Student: What are we starting from, and how does the antibody sit on its target?

The target, Replication factor A protein 3 from Agaricomycetes: MTEHISTRVNSHRLAAYIGRTVRLVGKTLKIQGDTAIVEASDGGQVEIRLPKDPPLTGTYNEIIGNVIDGSTVKMLMCIDLGSDLDMKLVDDMVELTHDPKFHEKMFT

The starting antibody Fv: VH: QVQLQESGPGLVKPSETLSLTCTVSGFSLSDYAVHWVRQAPGKGLEWLGVIRYAGKTNYNTPFTSRLTISVDTSKNQFSLKLSSVTAADTAVYYCARGTATGIDHWGQGTLVTVSS VL: EIVLTQSPDFQSVTPKEKVTITCRASQSVGGSLHWYQQKPDQSPKLLIKHRSILESGIPSRFSGSGSGTDFTLTINSLEAEDAATYYCQQSTLFLSTFGQGTKLEIK

Structure prediction before any mutation:
Amino acid sequence: MTEHISTRVNSHRLAAYIGRTVRLVGKTLKIQGDTAIVEASDGGQVEIRLPKDPPLTGTYNEIIGNVIDGSTVKMLMCIDLGSDLDMKLVDDMVELTHDPKFHEKMFT
Amino acid sequence: QVQLQESGPGLVKPSETLSLTCTVSGFSLSDYAVHWVRQAPGKGLEWLGVIRYAGKTNYNTPFTSRLTISVDTSKNQFSLKLSSVTAADTAVYYCARGTATGIDHWGQGTLVTVSS
Amino acid sequence: EIVLTQSPDFQSVTPKEKVTITCRASQSVGGSLHWYQQKPDQSPKLLIKHRSILESGIPSRFSGSGSGTDFTLTINSLEAEDAATYYCQQSTLFLSTFGQGTKLEIK
Repeated sequence: MTEHISTRVNSHRLAAYIGRTVRLVGKTLKIQGDTAIVEASDGGQVEIRLPKDPPLTGTYNEIIGNVIDGSTVKMLMCIDLGSDLDMKLVDDMVELTHDPKFHEKMFT
Repeated sequence: QVQLQESGPGLVKPSETLSLTCTVSGFSLSDYAVHWVRQAPGKGLEWLGVIRYAGKTNYNTPFTSRLTISVDTSKNQFSLKLSSVTAADTAVYYCARGTATGIDHWGQGTLVTVSS
Repeated sequence: EIVLTQSPDFQSVTPKEKVTITCRASQSVGGSLHWYQQKPDQSPKLLIKHRSILESGIPSRFSGSGSGTDFTLTINSLEAEDAATYYCQQSTLFLSTFGQGTKLEIK
């Protein structure tokens, strides 16, 4: 069956997506056992519940996962984005994808 | 509609345990965090701690030896216990909902006085 | 522990004027900085989340800015109902602190 398209989010938008799969760009701050703390593109901190596989491997990652609550994501997979990323630019792009005027301007 | 309501005794004797209950409605207990914050009369806000997903807790450092926050999902209730109280623990106590980092809904608060 | 120092502690202001309240952190808090309003005998109310994002239902005269250690709450045209105490709050590694508060009164 068709899955829902994964929405890109930052930390302040997580609570609106509880129970859904999202894409979250984060800078890894700390890894401890089966959890990590990342800093999202808007500067908020998010707890990531890590699976056994795949590991969280980059400094910056796009994390695809299920939102457990407004500050916690269960990771399903991640995409390594390297060690140097402009998080302000990432955050601006996230906010644009949530702006209904952006969609309206693109198609009218 | 999101609601939080603190309840418990308004007077507690020194050296005893302060025990408060927060009854909640209008949101799923698995989806949000609940914070406890207090405010001594005429003073500012003091964050005590948070309970979040799977009962995980984080406590403000000065309270780690005296504070317990817990949840009873069958009753839609959160609890705060603060042991070995002194007059310095006299305050209005709030329970409040939010993410583990920010708070978007507050209870009305309950005054607890620590006095002989 | 991260200490938040607000400035000023108290300010008496004229309606329609612009008011600026600052919050300085003892170390960087990233974007986990929030602002609350508390009127006498009431619970606090969230105004601004994540530095600059206005909470739903809060008038647009309120705005937030800043980064790292220095943050500002601005009330662009003060209304009488804005007389209150304002607090900043940070959360880092799921521990939190509040600033000491800034009390605004109307002249």

Tutor: All the structures and outcomes here are computed, and none is measured. Numbering runs sequentially along each chain; antibody residues carry VH or VL, and the rest are the target's.

VH Arg52 and VH Lys56 form salt bridges with Glu47 on a target strand. VH Tyr53 rests against Ile68, while VH Asp31 and VH Tyr32 meet Ile18. VL Leu93 and VL Phe94 cover Ile37, the first also making a backbone hydrogen bond to Gln45 and the second reaching Val46 and Glu47. VL Gly31 and VL Arg51 hydrogen-bond to a target loop at Gly43 and Asp42 respectively, and VL His50 and VL Ile53 lie against the helical His12. This is our first reference, the best design so far, on which each step builds.

Student: The first step pairs VL G31P with VL R51K. What happens?

Tutor: Predicted binding is weaker. In the reference, VL Gly31 bonds backbone to backbone with Gly43, and VL Arg51 bonds to the backbone of Asp42. Proline restricts the backbone and lacks an amide hydrogen, while lysine is shorter than arginine, so both links may suffer. The variant has no reliable pose to confirm this.

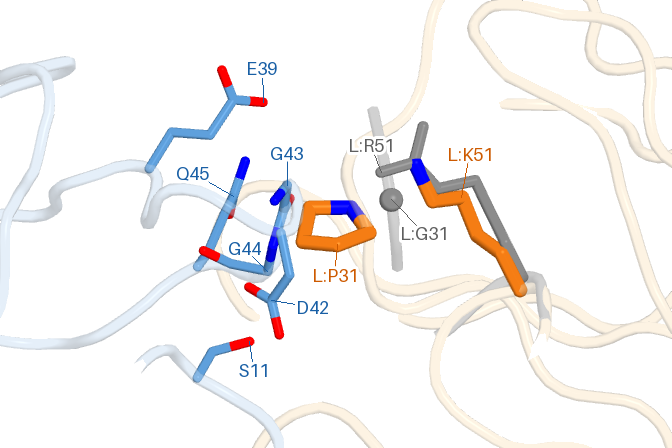
VL G31P and R51K laid onto the reference pose near Asp42 and Gly43, with old side chains gray, new ones orange and target residues blue. The close-ups each come from a single predicted structure, whose polar contacts are dashed; the text follows the consensus of the predictions, so the two can differ.

Student: What about VL S32H with VL R51Y?

Tutor: The modelled interaction gets weaker. VL Ser32 only grazes Gly43, Gly44 and Gln45, where a ring may not fit, and tyrosine may not reproduce arginine's bond to Asp42. The new contacts are uncertain.

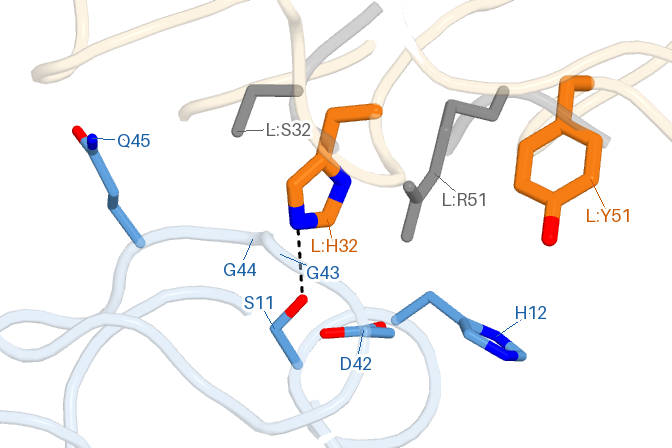
VL S32H and R51Y beside the target stretch from Asp42 to Gln45.

Student: And VH T101V with VH G102A, in CDR-H3?

Tutor: Predicted binding is much stronger, and this becomes the reference. The contacts at these positions don't explain it: VH Val101 brushes Gln45 just as threonine did, and VH residue 102 has no lasting target contact either way. Alanine is less flexible than glycine and might steady the loop, but neither swap can be credited alone.

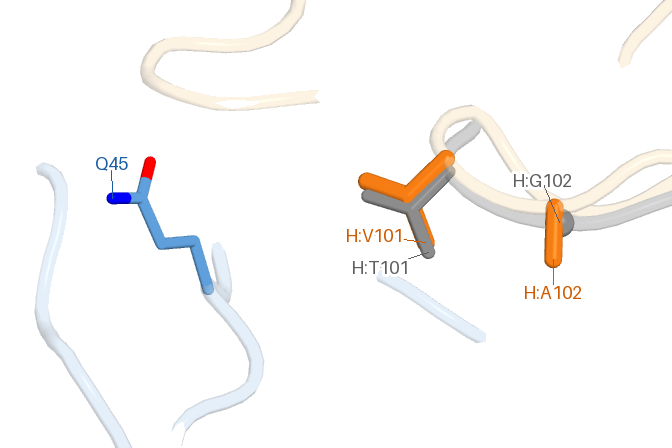
VH T101V and G102A, shown with Gln45.

Student: How do VH D31R and VH A100F fare?

Tutor: They are predicted to weaken binding greatly. In the reference, VH Asp31 lies against Ile18 and VH Ala100 makes a backbone hydrogen bond to Ser71. The variant cannot be placed reliably, but a phenyl ring might crowd that close approach, and arginine both adds bulk and reverses a charge.

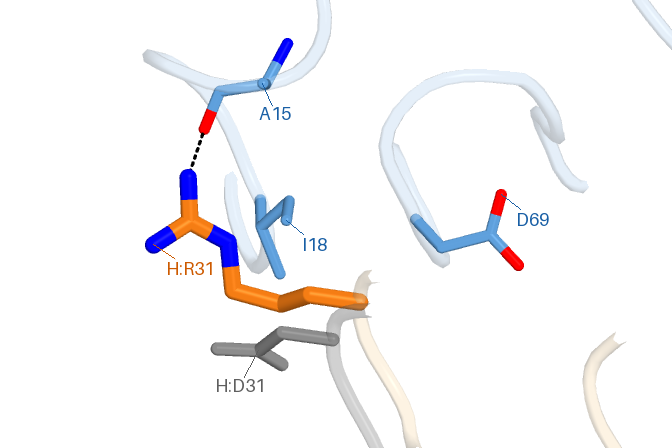
VH D31R near Ala15, Ile18 and Asp69.

Student: What comes of VH K56L with VL I53H?

Tutor: The modelled interaction gets stronger, so both swaps carry forward. VH Leu56 gives up the salt bridge and only skims Glu47, while VL His53 lies against His12 as isoleucine did. Elsewhere, VL His50 gains contact with Gly44 and VL Gly31 loses its bond to Gly43. With polar links lost, the contacts don't readily account for the gain.

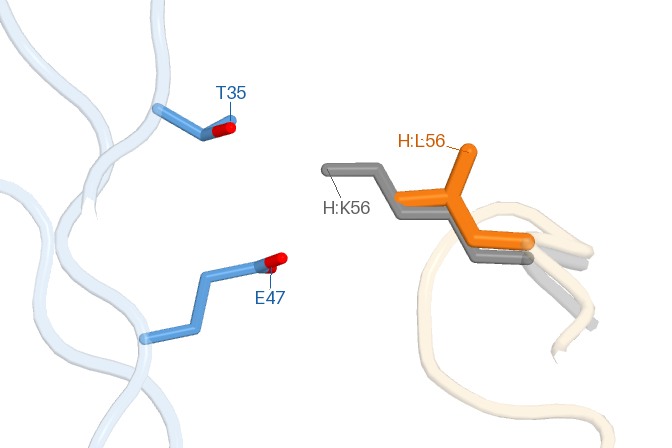
VH K56L near Thr35 and Glu47.

Student: Next, VH D31L with VL V29H?

Tutor: This is expected to be a much weaker binder. VH Asp31 meets Ile18 in the reference, and VL Val29 scarcely reaches Glu39. Leucine might seem a good partner for Ile18, but no dependable pose emerges. The valine may support CDR-L1 from within, a job histidine could do poorly.

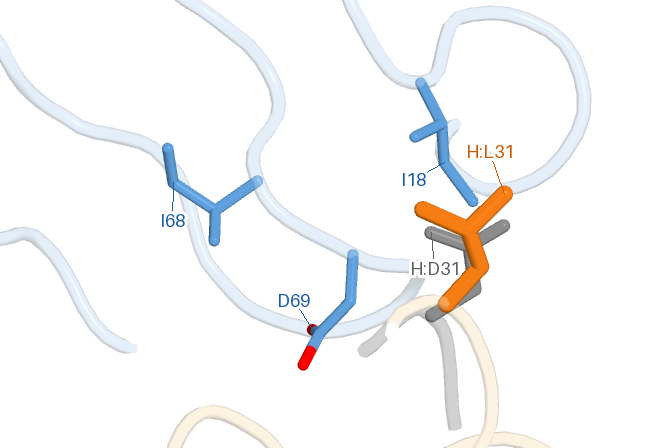
VH D31L near Ile18, Ile68 and Asp69.

Student: What do VL G30A and VL L93I do?

Tutor: Predicted binding is far weaker. VL Gly30 sits at the edge of Glu39, while VL Leu93 covers Ile37 and bonds to Gln45; where their replacements sit is unclear. Losing glycine and moving a branch next to the backbone both restrict loop shape, which may matter here.

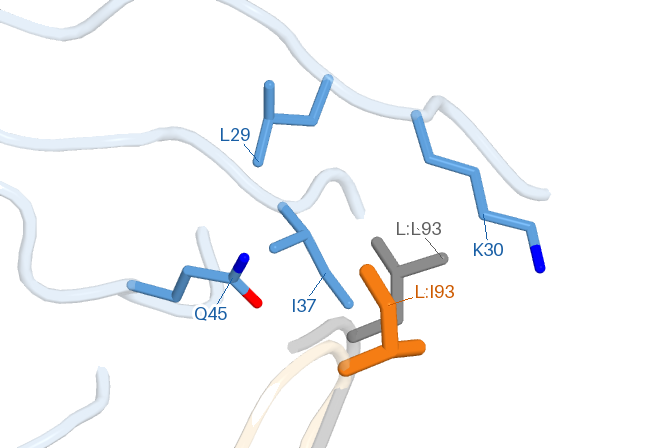
VL L93I among Leu29, Lys30, Ile37 and Gln45.

Student: And VL S91T with VL F94P, in CDR-L3?

Tutor: The modelled interaction gets much weaker. VL Ser91 hardly meets Gln45, but VL Phe94 lies along Gln45, Val46 and Glu47. Proline would remove that broad aromatic face and could bend the loop, though the variant's placement is unresolved.

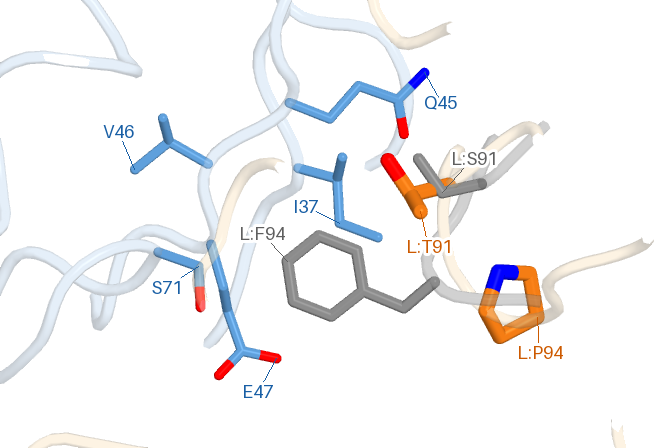
VL F94P and S91T laid onto the reference pose near Gln45, Val46 and Glu47.

Student: Suppose the swaps are VL H50S and VL F94S?

Tutor: They are predicted to weaken binding sharply. The reference has VL His50 against His12 and Gly44, and VL Phe94 along the strand. Serine is probably too small to cover either surface, but there is no trustworthy pose to inspect.

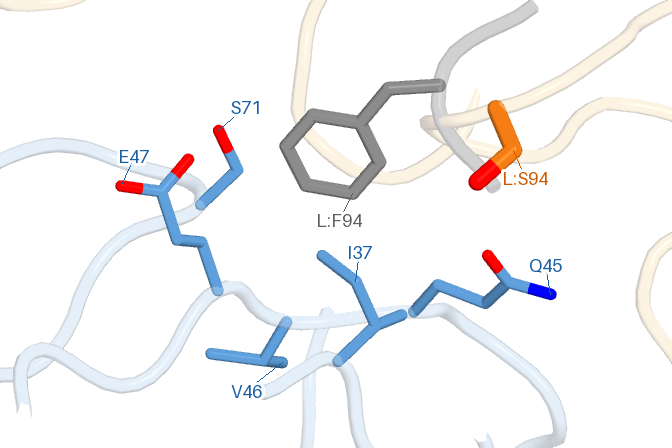
VL F94S near Ile37, Gln45, Val46 and Glu47.

Student: What about VH L56K with VL L93F?

Tutor: Predicted binding is stronger, making this the reference. VH Lys56 restores the salt bridge to Glu47. VL Phe93 keeps leucine's Ile37 contact and backbone bond to Gln45, and also reaches Leu29 and Lys30, whose aliphatic carbons plausibly suit a larger nonpolar ring. The bond from VL Gly31 to Gly43 returns, while VL His50 loses Gly44 and VL Phe94 loses Val46. Either swap, or both, could supply the gain.

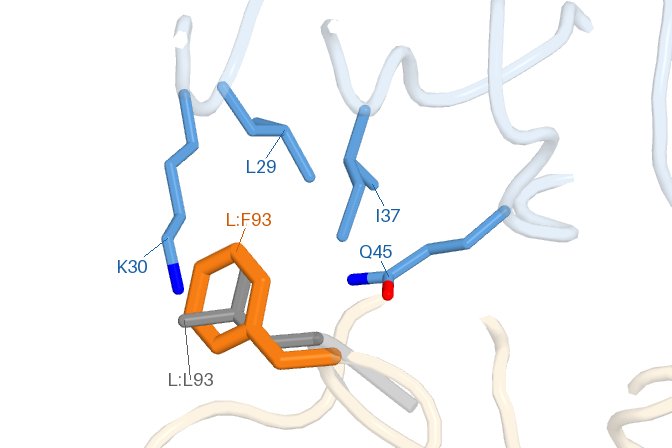
VL L93F among Leu29, Lys30, Ile37 and Gln45.

Student: How does VH A102Y with VL H53I compare?

Tutor: Predicted binding is about the same, so the reference stays. VH Tyr102 just reaches Ala15, where alanine had no steady contact, and VL Ile53 meets His12 as histidine does. VL His50 picks up Ser11, and VL Phe94 loses Gln45. Both positions appear to allow some variety, unless opposing effects cancel.

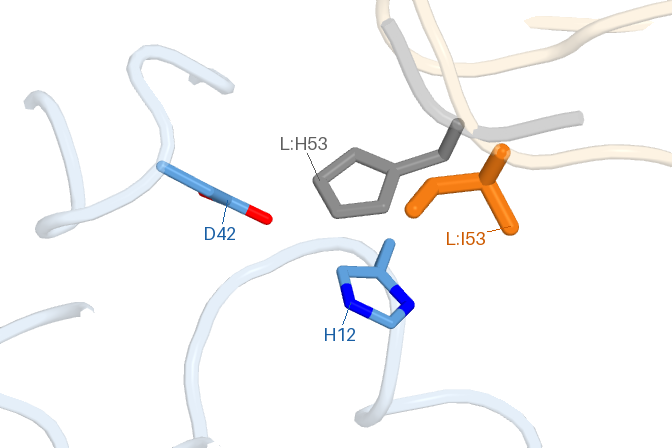
VL H53I near His12 and Asp42.

Student: And VH Y53V with VL H50S?

Tutor: The modelled interaction gets far weaker. In the reference, VH Tyr53 hydrogen-bonds to Glu47 and nestles against Arg49, Ile68 and Thr72; valine holds none of these. VL Ser50 gives up His12 and only grazes Ser11, Asp42 and Gly44. Both rings seem to fill space that short side chains cannot, though their shares of the loss are unknown.

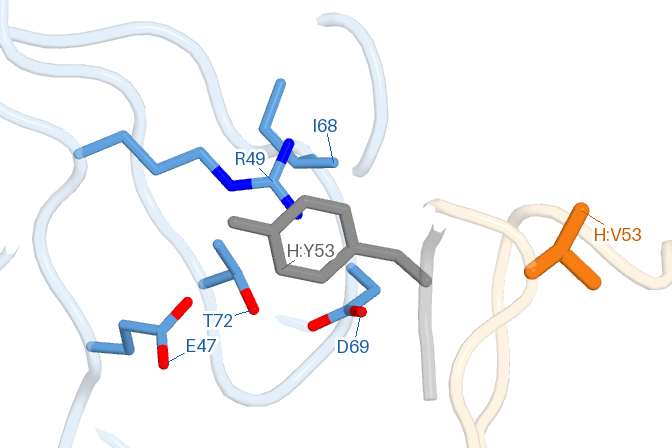
VH Y53V near Glu47, Arg49, Ile68 and Thr72.

Student: What follows from VL R51K with VL F93I?

Tutor: The variant is expected to be a much weaker binder. VL Lys51 remains near Asp42 but loses the hydrogen bond to its backbone, suggesting that positive charge alone cannot replace arginine. VL Ile93 keeps Ile37 and the Gln45 bond, yet falls short of Leu29 and Lys30.

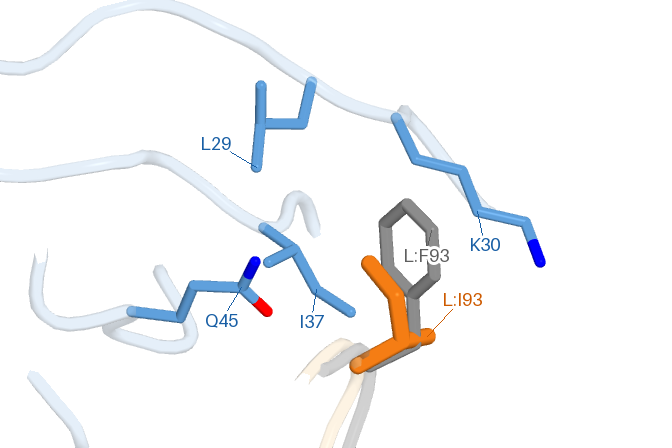
VL F93I among Leu29, Lys30, Ile37 and Gln45.

Student: Then VL S32N with VL H53T?

Tutor: This pair is predicted to weaken binding. VL Asn32 brushes Gly43 and Gln45, without serine's light touch on Gly44, and VL Thr53 still meets His12. Packing against Gln45 passes from VL Phe94 to VL Phe93. These small shifts offer no clear explanation.

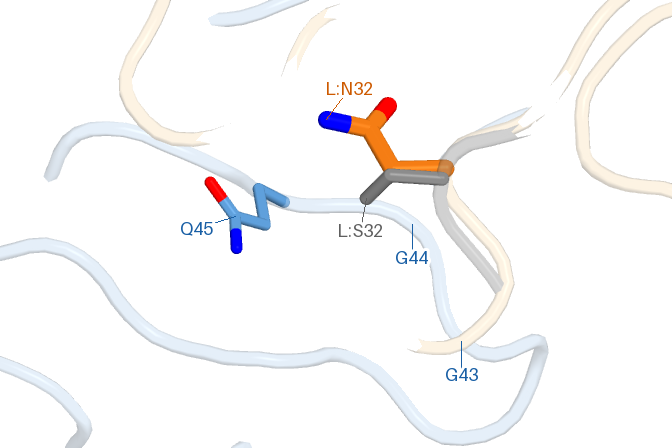
VL S32N beside Gly43, Gly44 and Gln45.

Student: How about VL G30K with VL F94L?

Tutor: Predicted binding is much weaker. VL Gly30 lies near Glu39, so lysine might have found a charge partner, but no reliable pose supports that. Leucine keeps the nonpolar character of VL Phe94 while lacking the flat ring that rests on Gln45 and Glu47.

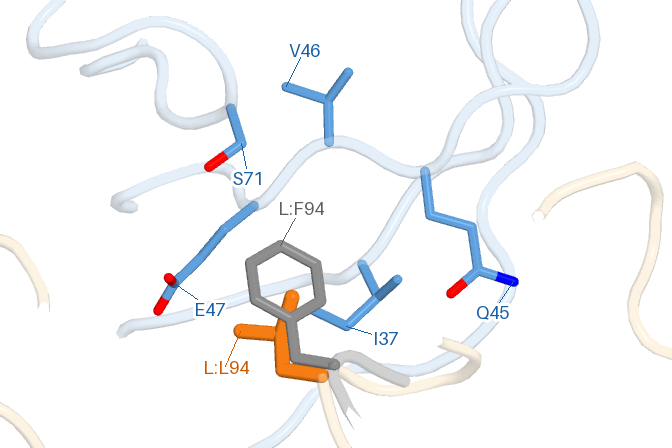
VL F94L near Ile37, Gln45 and Glu47.

Student: And VL G30I with VL F94Y, at the same positions?

Tutor: Again the modelled interaction gets far weaker. VL Ile30 gains packing against Leu29 and Glu39, and VL Tyr94 hydrogen-bonds to Glu47 in place of phenylalanine's packing on Gln45 and Glu47. New contacts need not mean a better fit: the loop may need glycine's flexibility, or the hydroxyl may displace the ring.

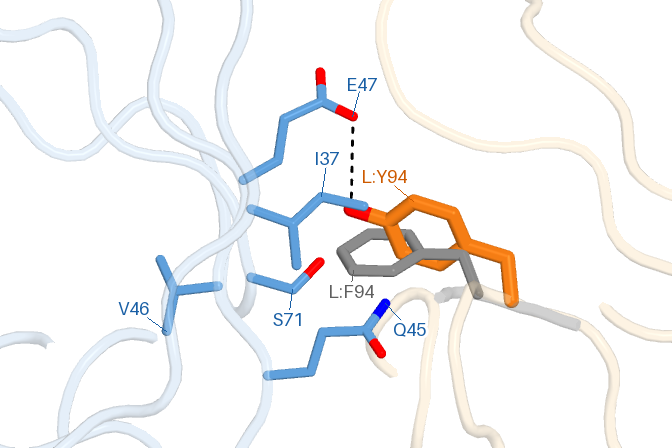
VL F94Y near Ile37, Gln45 and Glu47.

Student: What happens with VL S32R and VL F94I?

Tutor: They are predicted to weaken binding greatly. Arginine puts a long chain where VL Ser32 skirts Gly43 to Gln45, and isoleucine replaces the ring on Gln45 and Glu47. Crowding and lost packing are plausible, though the new arrangement is uncertain.

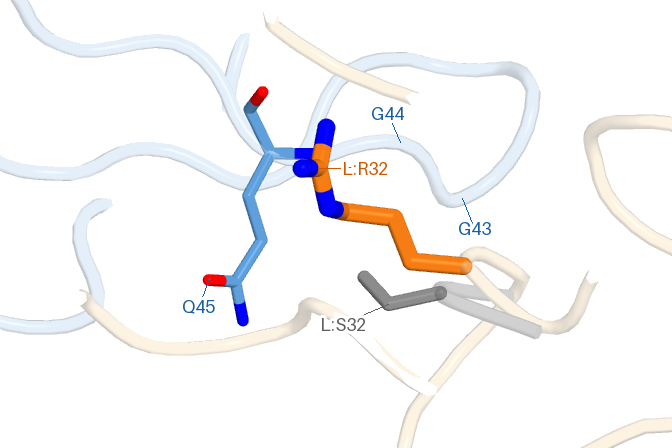
VL S32R laid onto the reference pose beside Gly43, Gly44 and Gln45.

Student: And VH R52W with VH Y53P, in CDR-H2?

Tutor: This is expected to be a far weaker binder. Both original residues engage Glu47. Tryptophan cannot form the salt bridge of VH Arg52, and proline has neither the hydroxyl of VH Tyr53 nor its reach toward Arg49, Ile68 and Thr72. That is an inference from chemistry, since the variant has no settled pose.

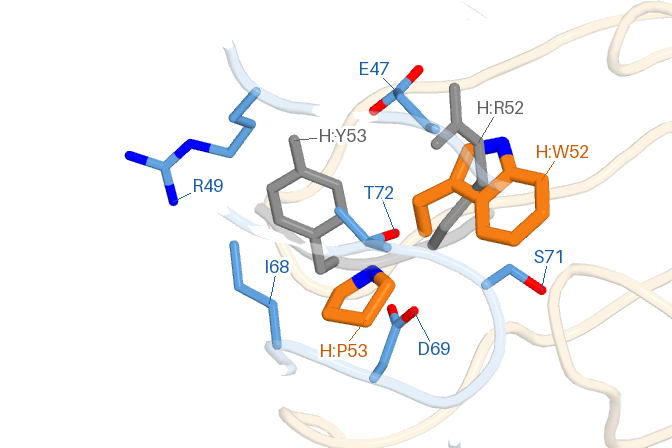
VH Y53P and R52W laid onto the reference pose near Glu47, Arg49, Ile68 and Thr72.

Student: Which design ranks best overall?

Tutor: The reference from the tenth step: VH: QVQLQESGPGLVKPSETLSLTCTVSGFSLSDYAVHWVRQAPGKGLEWLGVIRYAGKTNYNTPFTSRLTISVDTSKNQFSLKLSSVTAADTAVYYCARGTAVAIDHWGQGTLVTVSS VL: EIVLTQSPDFQSVTPKEKVTITCRASQSVGGSLHWYQQKPDQSPKLLIKHRSHLESGIPSRFSGSGSGTDFTLTINSLEAEDAATYYCQQSTFFLSTFGQGTKLEIK

It differs from the start by VH T101V, VH G102A, VL I53H and VL L93F, with VH Lys56 back in place. Its predicted binding is much stronger than the start's, and its interface is modelled with confidence.

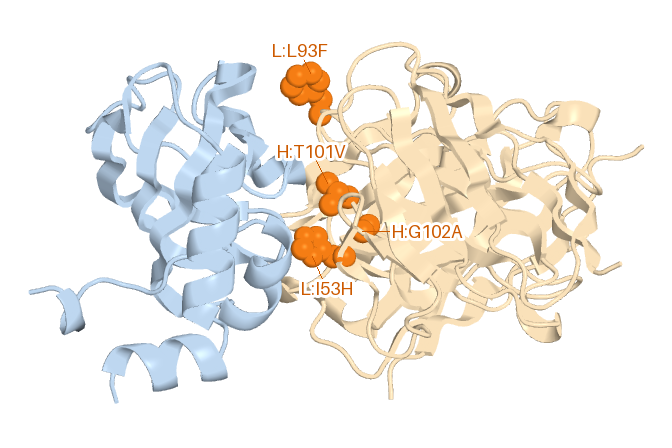
The whole final complex, with the target pale blue, the binder pale orange and side chains that differ from the start as orange spheres.

Student: So what does this target want from a binder?

Tutor: The predictions favor positive charge around Glu47, from VH Arg52 and VH Lys56, although one improved design does without the lysine. They favor aromatic rings on the strands: VH Tyr53 against Arg49, Ile68 and Thr72 with its bond to Glu47, VL Phe93 over Leu29, Lys30 and Ile37, and VL Phe94 along Gln45 and Glu47. At His12 they favor VL His50, with histidine or isoleucine at VL position 53.

The target's loops are held largely through backbone hydrogen bonds, from VL Arg51 to Asp42, VL Gly31 to Gly43 and VH Ala100 to Ser71, with VH Asp31 resting on Ile18 and VH Thr99 on Gly70. VH Val101 and VH Ala102 are favored as a pair despite little direct contact.

The predictions argue against enlarging VL positions 30 to 32, putting proline in the contact loops, replacing VL Arg51 or VL Phe94, shrinking the rings of VH Tyr53 and VL His50, and using isoleucine at VL position 93. Because the swaps come in pairs, each single-position preference remains an inference.